The target is translationally-controlled tumor protein: MIIYRDLISHDEMFSDIYKIREIAGGLCLEVEGKMVSRTEGNIDDSLIGGNASAEGPEGEGTESTVITGVDIVMNHHLQETSFTKEAYKKYIKDYMKSIKGKLEEQRPERVKPFMTGAAEQIKHILANFKNYQFYIGENMNPDGMVALLDYREDGVTPFMIFFKDGLEMEKC

The starting design is an 84-residue minibinder: SEEIEEALEEAYQDFLEAARRRGYLRDNGELERILRRAYERFLRAFRSLGLPDNPSFRRFMLEQIAFLLRRVLRKFLRARRRRQ

The site spans several target strands, including M35 to S37, V66 to T68, and D150 and Y151, along with a helical patch around K130 and N131 and a loop from E153 to V156. Binder helix 2 lies against that loop, while helix 3 runs from target T68 to target K130. All structures and effects on binding come from computation, so they are presumably sensible estimates but have not been measured.

## Variant 1

Binder F46 grazes target V156, Q64 rests on target Y151 and hydrogen-bonds to the target G155 backbone, and R78 brushes target A127 and N128. What happens with the binder mutations F46->W, Q64->E and R78->L?

The variant comes out far behind the starting baseline in the prediction. The binder sits differently, with L78 against target V156 and neither W46 nor E64 making a lasting contact. E64 may be unwelcome near the acidic target loop, but no single mutation can be blamed.

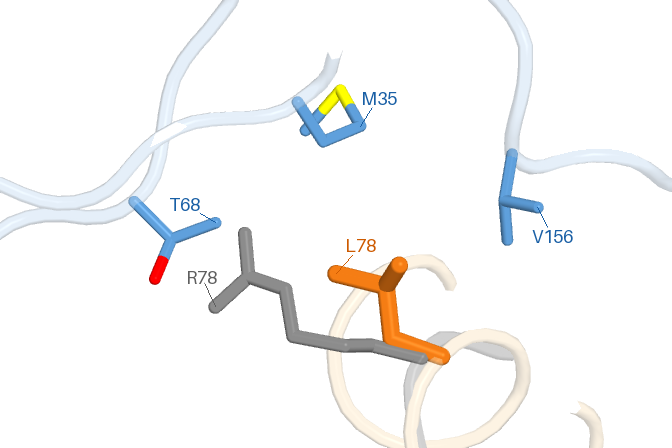
R78->L near target M35, T68 and V156, with the old binder overlaid on the new pose, the old side chain gray, the new one orange and target residues blue. These views use one predicted model apiece and draw its polar contacts as dashes; a bond that most other predictions lack is treated as absent in the text.

## Variant 2

Binder S56 touches target I67 and hydrogen-bonds to the target T68 backbone. How does S56->A fare?

In the prediction, it falls far behind. A56 only skims target V66 and T68, and binder F57 stops packing against T68. The serine hydroxyl probably anchors the start of helix 3 to the strand.

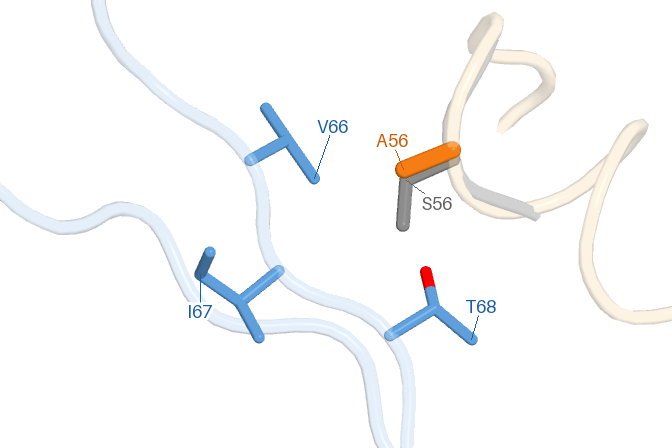
S56->A beside target V66, I67 and T68.

## Variant 3

Binder F42 covers target G155 and V156, L49 meets target M35 and V156, and Q64 engages target Y151 and G155. What follows from F42->W, L49->I and Q64->A?

This combination lands far behind in the prediction. The binder cannot be placed reliably, so contacts offer no explanation. Reshaping the hydrophobic surface and removing a hydrogen-bonding side chain could each contribute.

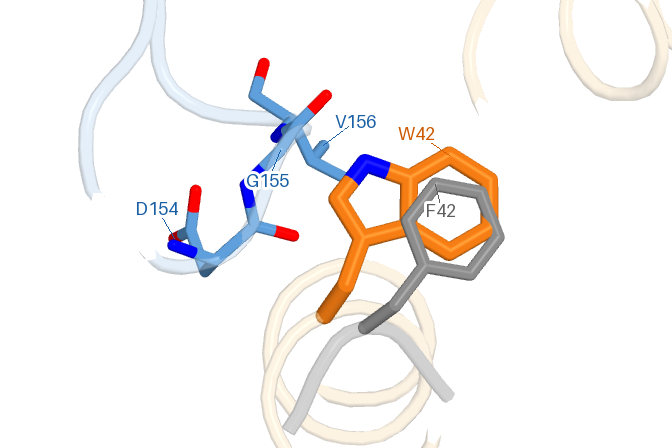
F42->W, overlaid on the earlier pose, near target D154, G155 and V156.

## Variant 4

Binder R71 lies against target N131, forms a salt bridge with target D150 and hydrogen-bonds to the target Y151 backbone. What does R71->N do?

The prediction puts it far behind, with no dependable binding arrangement. Asparagine is neutral and probably too short to reach the same partners.

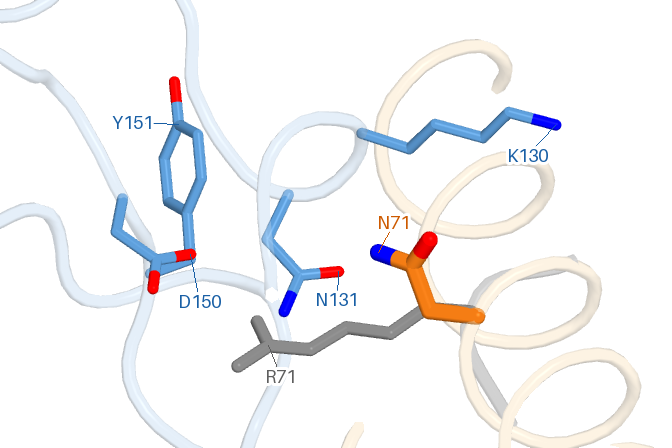
R71->N, overlaid on the earlier pose, near target K130, N131, D150 and Y151.

## Variant 5

Binder F60 sits on target M35 and T68, R71 pairs with target D150, and R74 touches target K130 while hydrogen-bonding to target N131. Where do F60->L, R71->T and R74->Q leave the design?

It ends up far behind in the prediction, and its placement is uncertain. Losing the charge at position 71 is a plausible cause, given the previous variant, though the other mutations may add to it.

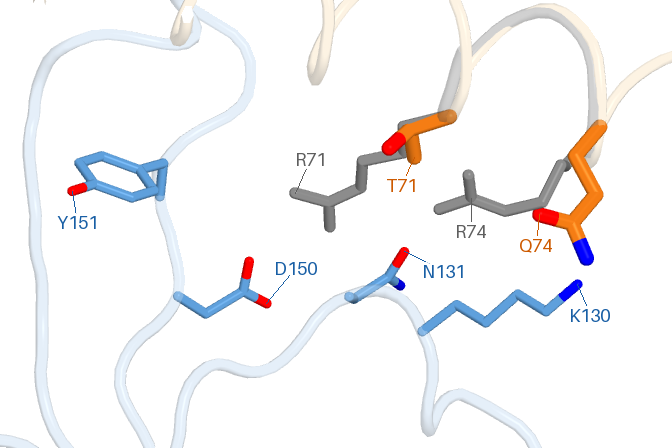
R74->Q and R71->T, overlaid on the earlier pose, near target K130, N131, D150 and Y151.

## Variant 6

Binder F67 leans on target N131. What is the effect of F67->H?

The variant comes out ahead in the prediction, and H67 joins the baseline. Histidine still leans on target N131. It keeps a flat ring while adding polar atoms, which probably suits the neighboring amide.

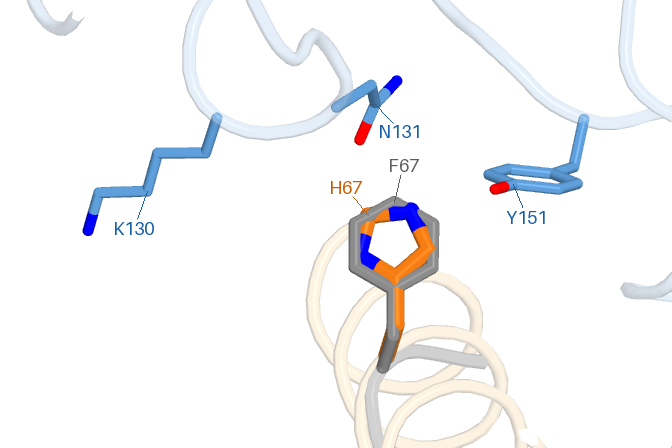
F67->H beside target K130, N131 and Y151.

## Variant 7

In this baseline, binder F57 contacts target M35 and T68, and its backbone hydrogen-bonds to T68. How does F57->S compare?

The two come out about level in the prediction, so F57 stays. S57 keeps the backbone bond and packing at target T68 and adds a hydrogen bond to it. Elsewhere, contacts shift both ways: binder P52 gains target S37, for example, while binder L51 loses target M35. The new polar contact may offset the missing ring.

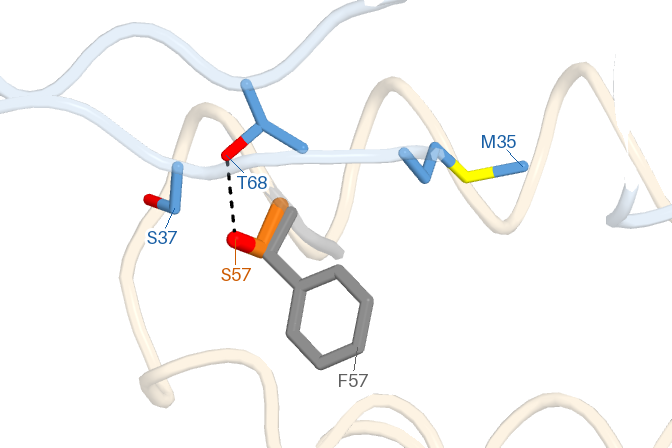
F57->S beside target M35, S37 and T68.

## Variant 8

Binder N54, in the loop before helix 3, touches target V66. What comes of N54->P?

It drops far behind in the prediction. P54 still touches target V66, while binder S56 leaves target I67 and gains a bond to the target V66 backbone. These small shifts hardly explain the result, although proline may strain the loop.

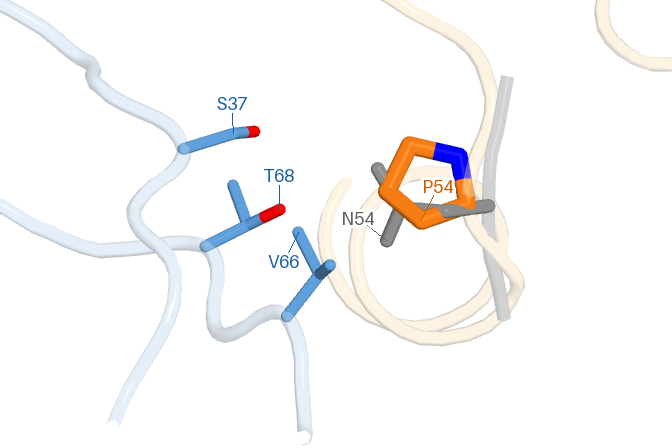
N54->P beside target S37, V66 and T68.

## Variant 9

Binder H67 rests against target N131. How does the design respond to H67->L?

The variant finishes far behind in the prediction, without a trustworthy position on the target. Since phenylalanine and histidine both do better, a flat ring seems to fit here more readily than a branched side chain.

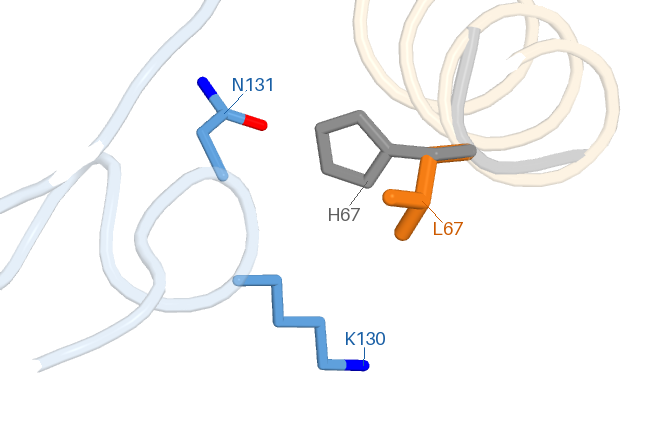
H67->L, overlaid on the earlier pose, near target K130 and N131.

## Variant 10

Binder A45, in helix 2, nestles against target D154 and V156. What does A45->E bring?

The prediction leaves it far behind and finds no reliable placement. Glutamate probably crowds the loop and brings a negative charge close to target D154.

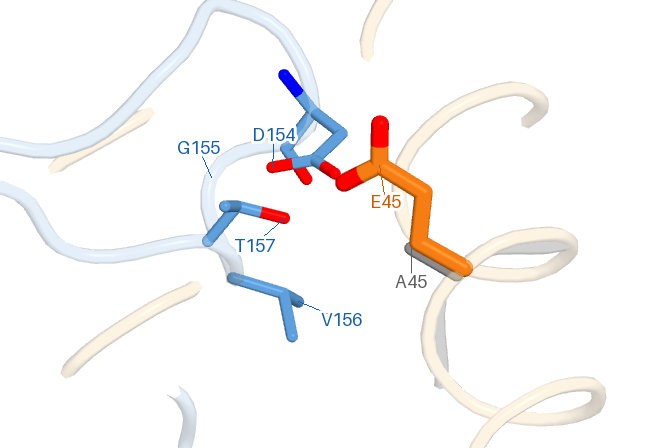
A45->E, overlaid on the earlier pose, near target D154 to T157.

## Variant 11

Binder R71 still engages target N131, D150 and the Y151 backbone. What happens with R71->K?

Lysine comes out ahead in the prediction and is carried forward with H67. It preserves the packing, salt bridge and hydrogen bond. Binder H67 also gains a bond to the target N131 backbone, while binder F60 and L68 reach target G69 and G155, respectively. A slimmer positive side chain may let helix 3 settle closer.

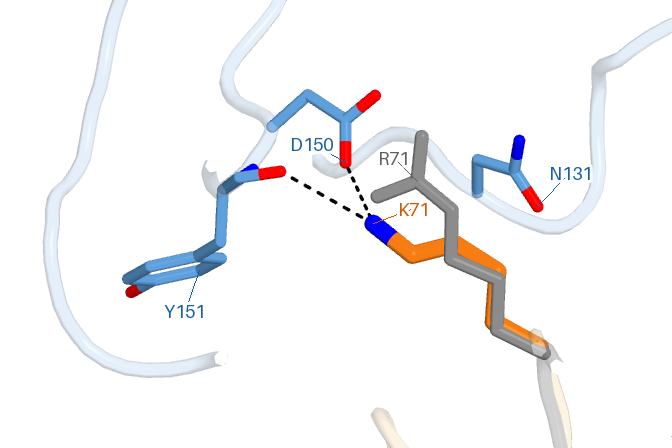
R71->K beside target N131, D150 and Y151.

## Variant 12

Binder F42 lies on target G155 and V156, A45 meets target D154 and V156, and R78 now hydrogen-bonds to the target A127 backbone. How do F42->Y, A45->Q and R78->K fare together?

They come out far behind in the prediction, with no clear binding arrangement. Extra bulk and polarity against the target loop may be responsible, but the effects cannot be separated.

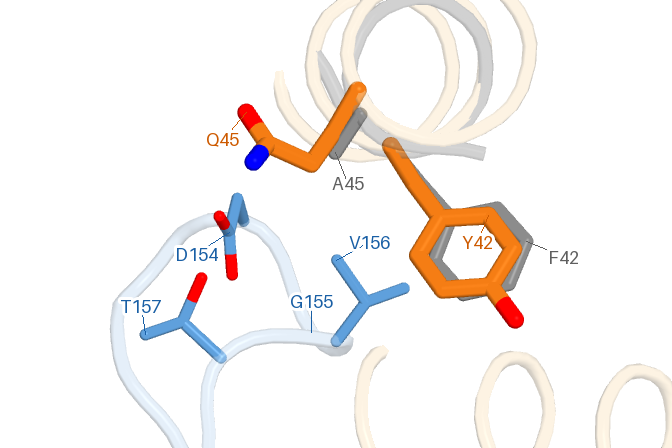
F42->Y and A45->Q, overlaid on the earlier pose, near target D154 to T157.

## Variant 13

Binder A45 adjoins target D154 and V156, F57 holds target T68, and R74 contacts target K130 and N131. What results from A45->V, F57->H and R74->P?

In the prediction, this variant is far behind, and its contacts are too uncertain to interpret. Proline could disrupt helix 3, and valine could crowd the target loop.

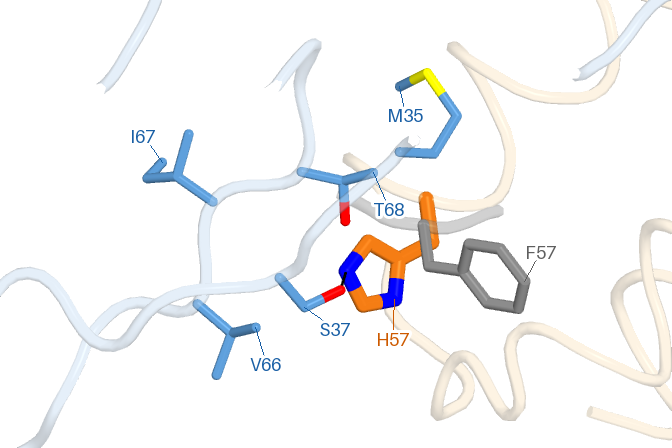
F57->H near target M35, S37 and V66 to T68.

## Variant 14

Binder S56 engages target I67 and T68, R74 meets target K130 and N131, and R78 bonds to the target A127 backbone. Where do S56->D, R74->W and R78->I lead?

The design falls far behind in the prediction. D56 retains the serine's contacts, but W74 and I78 find no stable partners, and binder L51 loses target M35. Losing the arginines' hydrogen bonds may matter most, though a cost from D56 cannot be excluded.

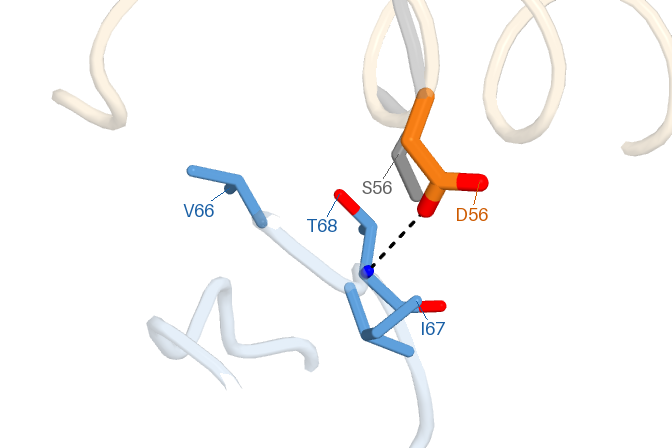
S56->D beside target V66, I67 and T68.

## Variant 15

Binder F57 sits at target T68, F60 covers target M35, T68 and G69, and Q64 contacts target Y151 and G155. What is the effect of F57->S, F60->A and Q64->R?

Together they come out ahead in the prediction, and all three enter the baseline. S57 adds a hydrogen bond to target T68, A60 touches only T68, and R64 keeps the glutamine's contacts. Binder L49 reaches target K34, binder P52 packs against target S37, and binder N54 hydrogen-bonds to S37, while binder L51 loses target M35.

Smaller side chains may let the binder loop approach, and arginine may suit the acidic surroundings. F57->S alone is about level on an earlier baseline, and no single mutation can claim this gain.

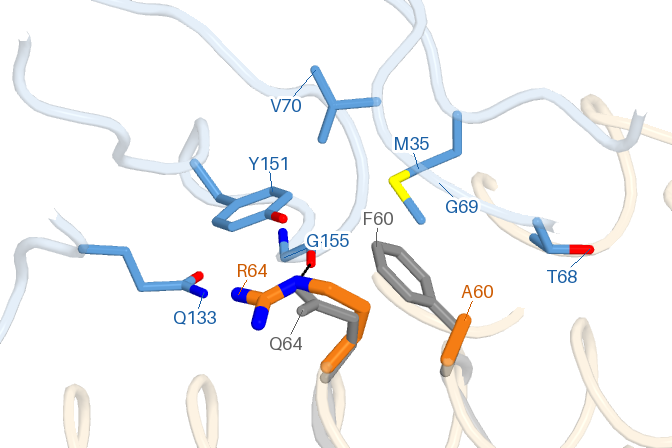
F60->A and Q64->R near target M35, T68, G69, Y151 and G155.

## Variant 16

Binder L49 now contacts target K34 and V156. How does L49->V compare?

It comes out roughly even in the prediction, and the baseline keeps L49. V49 and binder L51 meet target M35, and binder S56 gains packing and a hydrogen bond at target V66. However, binder S57 loses its packing on target T68, and binder K71 loses its bond to target Y151. These changes plausibly cancel.

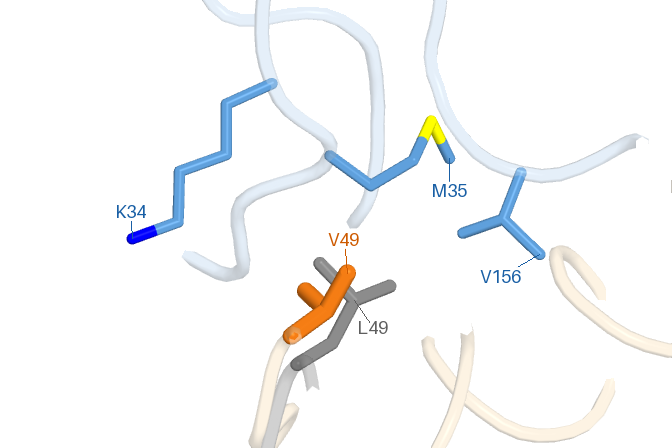
L49->V beside target K34, M35 and V156.

## What the target favors

The best design carries F57->S, F60->A, Q64->R, F67->H and R71->K. It comes out far ahead of the start in the prediction, with a confidently modelled interface.

Its sequence is: SEEIEEALEEAYQDFLEAARRRGYLRDNGELERILRRAYERFLRAFRSLGLPDNPSSRRAMLERIAHLLRKVLRKFLRARRRRQ

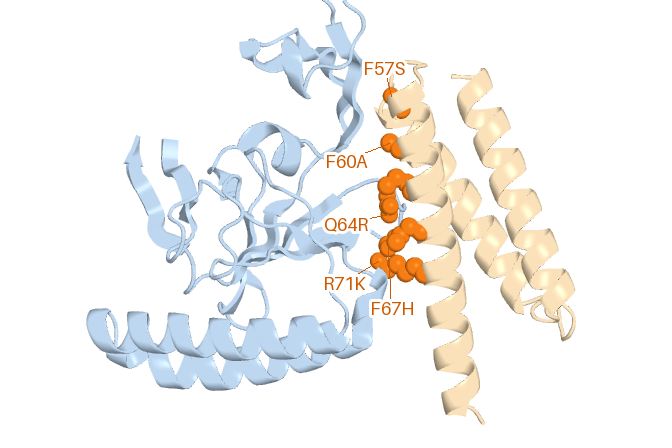
The final complex, with the target pale blue, the binder pale orange and side chains that differ from the start shown as orange spheres.

Along binder helix 3, the predictions favor a positive charge at 71 facing target D150, with lysine ahead of arginine, and a flat ring at 67 against target N131, with histidine ahead of phenylalanine. Near target T68, they favor a hydrogen-bonding side chain such as serine at binder position 56, while 57 accepts serine or phenylalanine. Small residues at 57 and 60 do well in combination with arginine at 64. Binder R74 appears worth keeping against target K130 and N131, although it is never changed alone.

On binder helix 2, the favored surface is hydrophobic, with F42 and a small A45 against the target loop and leucine or valine at 49. The predictions argue against glutamate at binder position 45, proline at 54, alanine at 56, leucine at 67 and a short, neutral side chain at 71.